Substitutions in a minibinder against a four-helix bundle protein

The surface this binder covers lies along two helical stretches of its target, a four-helix bundle protein. Leucine, isoleucine, phenylalanine and tyrosine side chains give it a hydrophobic patch, accompanied by serine, threonine and histidine and by several acidic and basic residues.

Target sequence: MNYNLPSHLSDLPVYRKAMDIITLSRSISTYLNHDLSYLNSDGSEDNDIYFSGDIVQQSTNLAPEIINAERERYSEKKHQHLESLERLTSKLYSNCRRLERSKSNGKDFLPILKDELKKFKTLQRNWMMTL

Starting minibinder, 81 residues: ESLLERYIKKFIPFAIFHIKQFLRSSGIEVDDDEEDAVSLFLEFVKSGSGGKELFSDLLFVGEKFLERYEEEAEEEEEEEQ

Structure prediction before any mutation:
């Protein structure tokens, strides 16, 4: 067990929210992909599949950036991880807006993910003040 | 139809989809018209055979739907001023 990861991270609200976001992204993407695969039988909706995969990939990378920022001792490298985290969050939000235009019934769940991303941005700012 | 009913109607197909996917991945044959998937899943979880994580995830997603319902109800109150 890593000495700083389990107990410190489990108490960190921004880390817990990142784990919530991957749960949402994974479950929503799986549901979207089922519908989008059906829609693609006529060859018309290929790009939405890629955006659906992107939200999972981007969400999966949130926690590593938080861990890297927590572990980094040097201010400049710590800020690089925080900037990466902000970029991931912005890309994730943008992809959610893109997927809301899809023909999948899964589009109705993307507002939930967007709301959690807004809460995540607030938690990130609060956490940055403690670093 | 109330806002709550609309959100529940969107959530039910989402939940059933994930439950059927889980049951199939566990080796249980579930076809597309299976009407007992939820009951079968709950017995699977209660027996300790697995599915606790999915059960928690579905409760979490359901909770987030309720949060949106509450937010939309508050917005409607503000519009009534």
């Amino acid at each position: 067990m890593n000495y700083n990861l389990p107990s410190h991270l489990s108490d960190l609200p921004v880390y817990r929210k990142a784990m919530d976001i991957i749960t949402l992204s994974r479950s929503i993407s799986t549901y979207l992909n089922h519908d989008l695969s059906y829609l693609n039988s006529d060859g018309s909706e290929d790009n939405d599949i890629y955006f659906s995969g992107d939200i999972v990939q981007q969400s999966t990378n949130l926690a590593p950036e938080i861990i890297n920022a927590e572990r980094e001792r040097y201010s400049e490298k710590k800020h690089q991880h925080l900037e990466s985290l902000e970029r991931l969050t912005s890309k994730l939000y943008s992809n959610c807006r893109r997927l809301e235009r899809s023909k999948s019934n899964g589009k109705d769940f993307l507002p939930i993910l967007k709301d959690e991303l807004k809460k995540f941005k607030t938690l990130q700012r609060n956490w940055m003040m403690t670093l | 139809e109330s806002l709550l009913e609309r959100y529940i109607k969107k959530f039910i197909p989402f939940a059933i989809f994930h439950i059927k996917q889980f049951l199939r991945s566990s080796g249980i044959e579930v076809d597309d018209d299976e009407e007992d998937a939820v009951s079968l899943f709950l017995e699977f979880v209660k027996s300790g055979s697995g599915g606790k994580e999915l059960f928690s995830d579905l409760l979490f997603v359901g909770e987030k739907f309720l949060e949106r319902y509450e937010e939309e109800a508050e917005e409607e109150e503000e519009e009534e001023q």

The binder meets this surface with its first and third helices. In the starting model, helix 1 lies against the target from Ser27 to His34 and also reaches Asp108 and Phe109. Helix 3 covers the target's Asp20, Thr23 and Leu24 and the stretch from Phe109 to Glu116.

All structures and outcomes here are computed, so each verdict rests on a prediction and not on a measurement. Each design is compared with the reference, meaning the best design up to that point.

1. The first design carries D57M in helix 3, and predicted affinity is essentially unchanged. The binder's Asp57 rests against the target's Thr23. Methionine keeps that contact and extends to Ser27, but touching more of the target brings no evident benefit here. The starting design remains the reference.

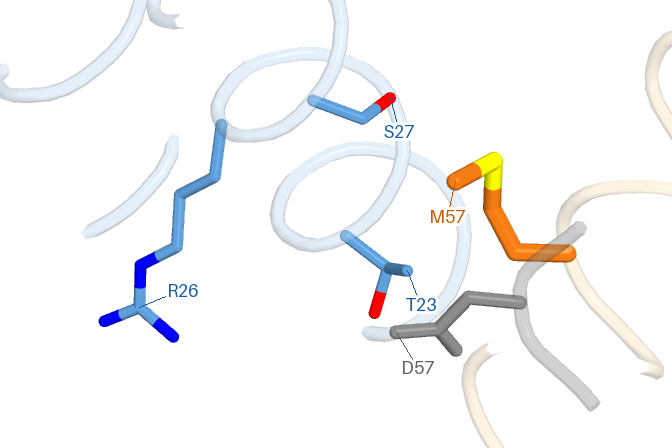
D57M is shown with the old side chain in gray, the new one in orange, and target residues Thr23, Arg26 and Ser27 in blue. Here and below, any dashes link polar atoms that lie close in one sampled model; the text goes by what most predictions agree on, which may be fewer bonds.

2. P13A, in helix 1, is computed to be favorable. Proline and alanine alike only graze the target's Tyr31, so the contacts do not explain the gain. Proline lacks the backbone amide hydrogen that helical hydrogen bonding needs, whereas alanine forms helices readily, so the substitution may steady the helix that presents the binder's Phe14, Phe17 and His18. This design becomes the reference.

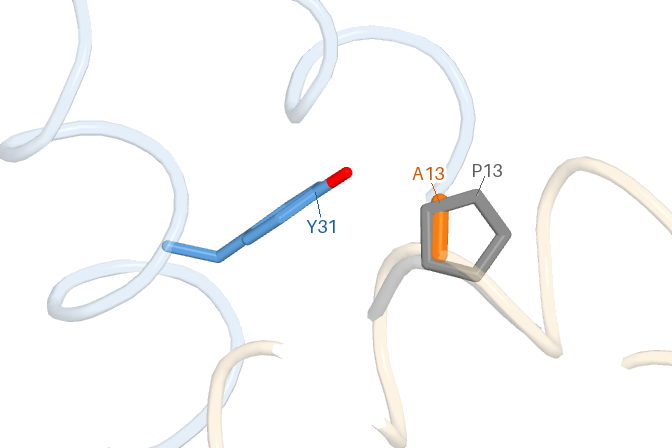
P13A is shown beside the target's Tyr31.

3. With V61M and R68M together in helix 3, predicted affinity decreases. The binder's Val61 sits against the target's Phe109, while Met61 lies against Leu24 and Ile28 instead. At binder position 68, methionine preserves arginine's contacts with the target's Pro111 and Ile112 but, being uncharged, cannot keep the salt bridge to Asp115. Either loss could matter, and this design does not separate them. Neither substitution is kept.

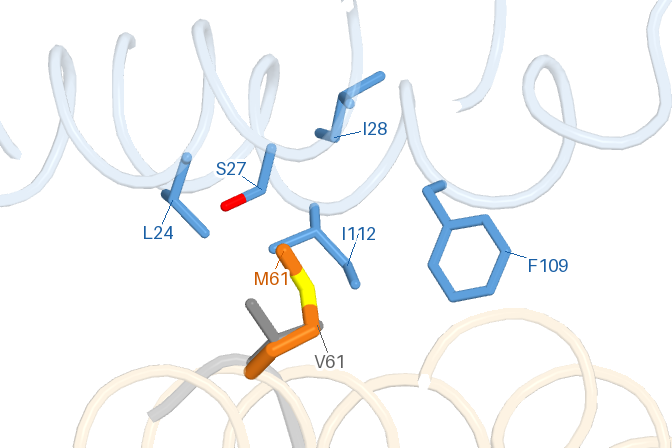
V61M is shown with target residues Leu24, Ser27, Ile28, Phe109 and Ile112.

4. F14I, in helix 1, is computed to be strongly unfavorable. In the reference, the binder's Phe14 nestles among the target's Ser27, Tyr31 and Phe109, spanning both helical stretches. With isoleucine, the binder can no longer be placed reliably on the target, so there are no new contacts to interpret. Isoleucine is also hydrophobic, which suggests that the site depends on the reach and flat shape of the aromatic ring. Phe14 stays.

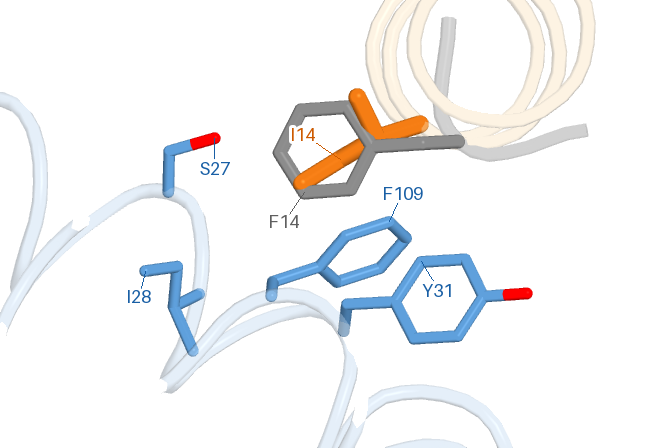
F14I is shown among the target's Ser27, Ile28, Tyr31 and Phe109.

5. Under V61Y, in helix 3, predicted affinity decreases sharply. Tyrosine meets the target's Ser27 and gives up valine's contact with Phe109. The effects also spread: binder Lys10 loses its salt bridge to target Asp108, and binder Asp57 leaves target Thr23, which binder Phe60 now touches. A plausible reading is that the large ring does not fit where valine sits and shifts the binder on the surface. The reference is unchanged.

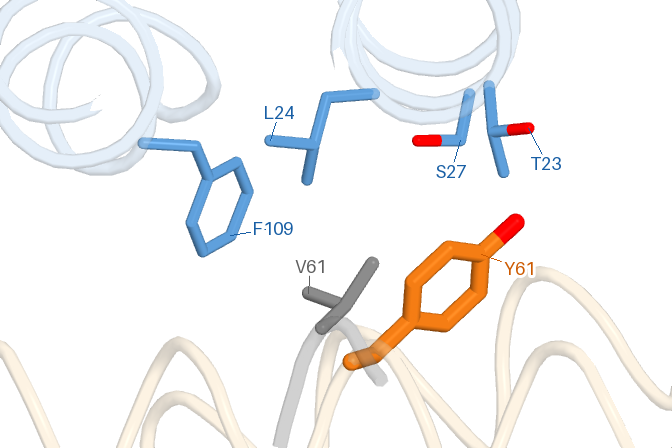
V61Y is shown with target residues Thr23, Leu24, Ser27 and Phe109.

6. The design with F17L, in helix 1, is computed to be unfavorable. The binder's Phe17 lies across the target's Thr30, Tyr31 and His34. Leucine holds on to Tyr31 and His34 but no longer reaches Thr30, and a new contact between binder Phe60 and target Thr23 does not make up the difference. The broader ring probably covers this stretch of helix better and may pair well with its aromatic side chains. Phe17 is retained.

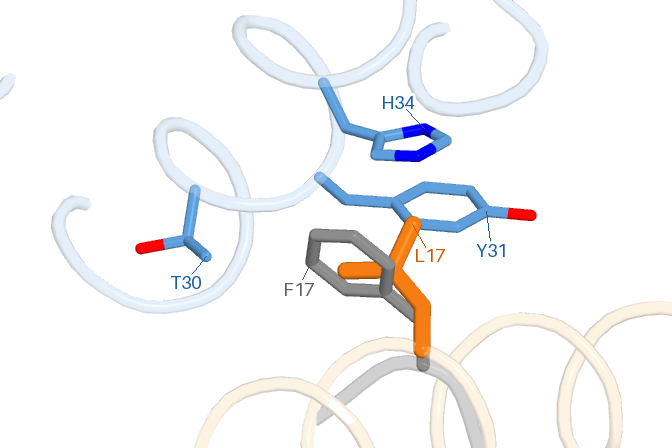
F17L is shown against the target's Thr30, Tyr31 and His34.

7. Combining F14T in helix 1 with E67A in helix 3 brings a large decrease in predicted affinity. The modelled complex is too uncertain to assign contacts to either new residue. Threonine removes the ring that lay against the target's Ser27, Tyr31 and Phe109. Alanine removes a salt bridge to the target's Lys119, along with a possible repulsion from Glu116. Design 4 makes the loss of Phe14 a likely contributor, but the effect of E67A alone is unknown. Both substitutions are dropped.

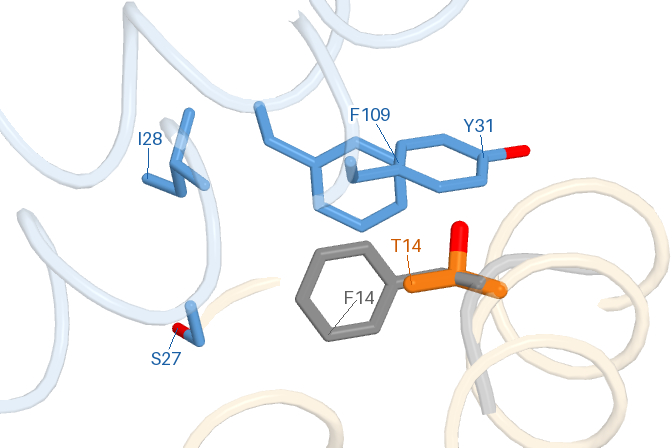
F14T is shown with the variant laid onto the earlier design's pose, near target residues Ser27, Ile28, Tyr31 and Phe109.

8. V61F, in helix 3, is computed to be unfavorable. The new ring lies against the target's Thr23, Leu24 and Ser27 and leaves Phe109, valine's partner. Methionine and tyrosine lose that same contact, so longer side chains seem to be steered toward the other target helix. The penalty is smaller than with tyrosine, perhaps because there is no hydroxyl to accommodate. Val61 remains.

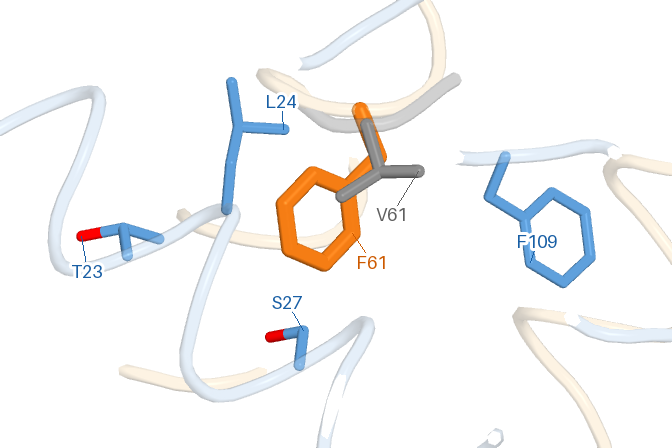
V61F is shown alongside the target's Thr23, Leu24, Ser27 and Phe109.

9. When helix 1 carries H18T, predicted affinity decreases steeply. The binder's His18 forms a hydrogen bond to the backbone of the target's Ser27 and rests against Ser27 and Thr30. Threonine makes no consistent contact with the target, although binder Phe60 picks up target Thr23. Threonine can form hydrogen bonds too, but it is probably too short to reach a backbone partner, which has little freedom to move toward it. The reference keeps His18.

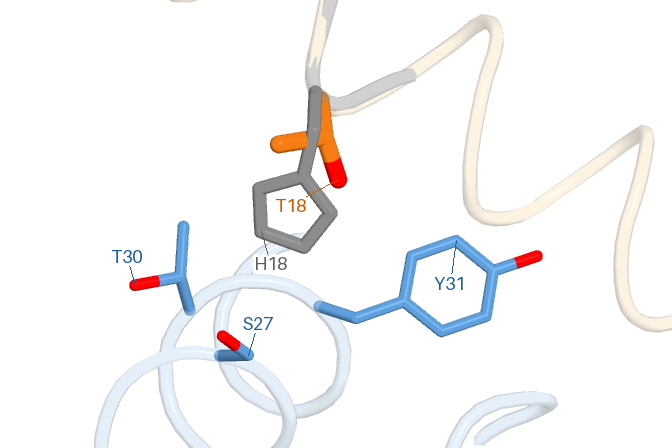
H18T is shown with target residues Ser27, Thr30 and Tyr31.

10. K10Y, also in helix 1, is computed to be highly unfavorable. The binder's Lys10 lies along the target's Asp108 and forms a salt bridge with it. Tyrosine still touches Asp108 and adds Phe109, but offers no positive charge. The charge pairing appears to be worth much more at this position than an added aromatic contact, and the substitution is set aside.

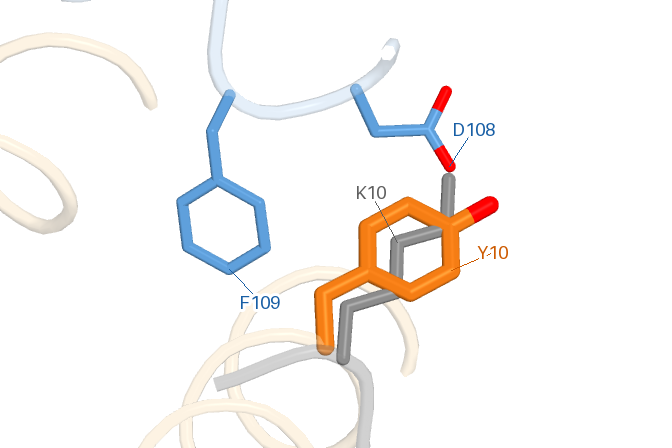
K10Y is shown next to the target's Asp108 and Phe109.

11. With F60L in helix 3, predicted affinity increases. The binder's Phe60 contacts the target's Asp20 and Leu24, and leucine keeps both while adding Thr23. A smaller, more flexible hydrophobic side chain may settle more closely against this part of the helix. The Thr23 contact is no guarantee in itself, since Phe60 also gains it in several unfavorable designs. The new reference carries P13A and F60L.

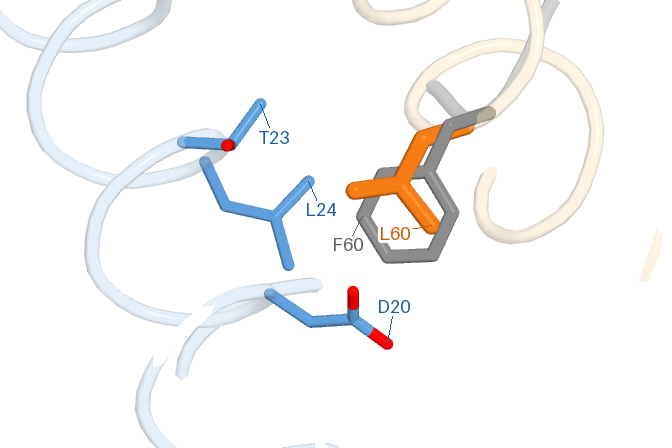
F60L is shown with target residues Asp20, Thr23 and Leu24.

12. The pair K20R, in helix 1, and L66F, in helix 3, is computed to be favorable. Neither binder position stays in touch with the target before or after the change, so the contacts offer no explanation. An effect on the binder's own packing or helix stability is possible, and the gain cannot be assigned to either substitution alone. Both join P13A and F60L in the reference.

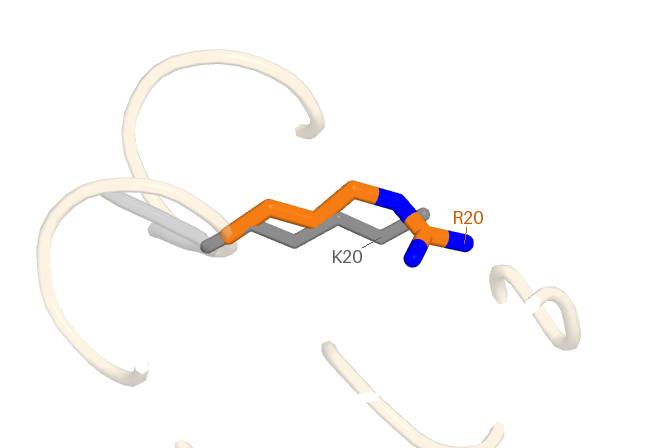
K20R is shown with no target residue close enough to be drawn.

13. For V61K with R68F, both in helix 3, predicted affinity decreases greatly. Lys61 trades valine's contact with the target's Phe109 for Leu24 and Ser27, bringing a charge toward a partly hydrophobic surface. Phe68 keeps the target's Pro111 but loses Ile112 and the salt bridge to Asp115. Elsewhere, binder Asp57 parts from target Thr23, and binder Leu60 from target Asp20 and Thr23, suggesting that helix 3 sits less snugly. As in design 3, the two substitutions cannot be judged separately, and neither is carried forward.

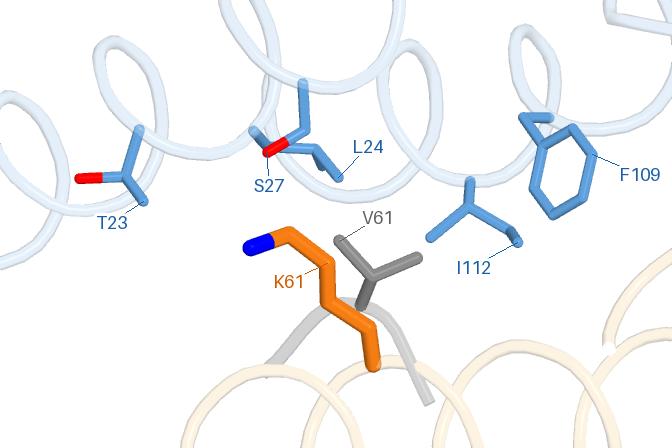
V61K is shown with the target's Thr23, Leu24, Ser27, Phe109 and Ile112.

14. E79A, near the end of helix 3, is computed to be neutral. Neither glutamate nor alanine engages the target in a lasting way, and removing one charge from the binder's very acidic end seems to matter little. The reference keeps Glu79.

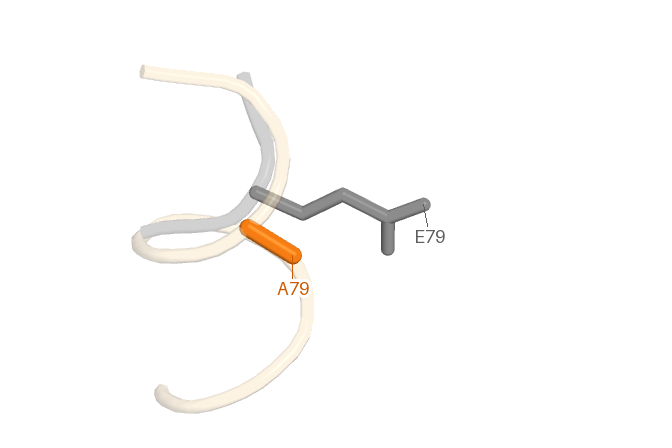
E79A is shown without target residues, as none is near enough to draw.

15. E71K, in helix 3, leaves predicted affinity about where it was. The binder's Glu71 sits near the target's Asp115, another negative charge. Lysine turns that pairing into a salt bridge, and binder Arg68 now also presses against Asp115. The chemistry looks better, yet no clear gain follows, perhaps because water screens these charges or because Arg68 already pairs with the same aspartate. The substitution is not adopted.

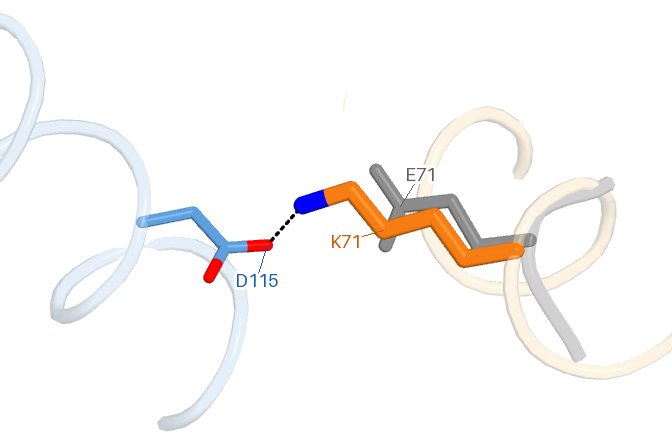
E71K is shown beside the target's Asp115.

16. With F55Y in helix 3, there is no appreciable change in predicted affinity. Neither ring makes a persistent contact with the target, and the added hydroxyl appears to be tolerated without helping. The reference stands.

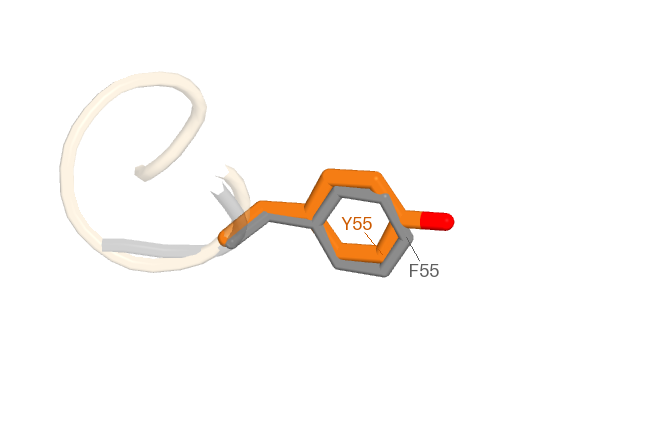
F55Y is shown with no target residue within drawing distance.

The best design overall is design 12, which carries P13A, K20R, F60L and L66F. Its predicted affinity is far higher than that of the starting design, and its interface is modelled with confidence. Of its substitutions, only F60L makes substantial contact with the target.

Final sequence: ESLLERYIKKFIAFAIFHIRQFLRSSGIEVDDDEEDAVSLFLEFVKSGSGGKELFSDLLLVGEKFFERYEEEAEEEEEEEQ

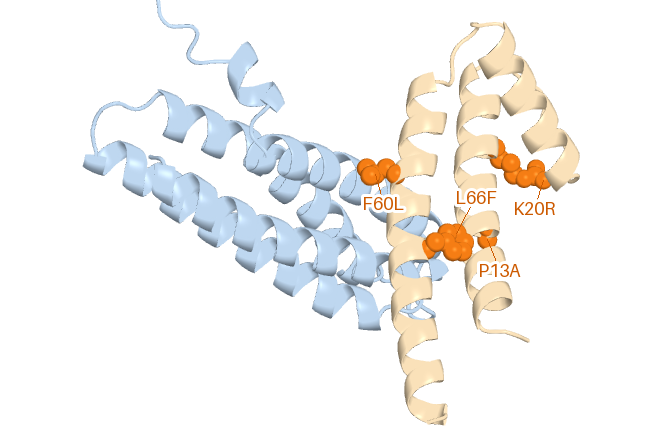
The whole final complex is shown with the target in pale blue, the binder in pale orange, and the side chains that differ from the start as orange spheres.

Against this target, the predictions favor a helix 1 that combines aromatic packing with specific polar contacts. Binder position 14 is best served by a phenylalanine reaching the target's Ser27, Ile28, Tyr31 and Phe109, and position 17 by another spanning Thr30, Tyr31 and His34. Position 18 favors a histidine that can hydrogen bond to the backbone of target Ser27, and position 10 a positive charge facing target Asp108. Within that helix, alanine is preferred to proline at position 13.

On helix 3, the predictions favor modest hydrophobic side chains: leucine at position 60, against the target's Asp20, Thr23 and Leu24, and valine at position 61, against Phe109. The best design also keeps binder Phe65 against target Phe109 and Ile112, and salt bridges from binder Lys64, Glu67 and Arg68 to target Glu116, Lys119 and Asp115, respectively, though none of these binder residues is tested alone. The changes to avoid, by these predictions, are shrinking the side chains at binder positions 14, 17 and 18, giving up the charge at position 10, and placing a long or bulky residue at position 61, even when it touches more of the target.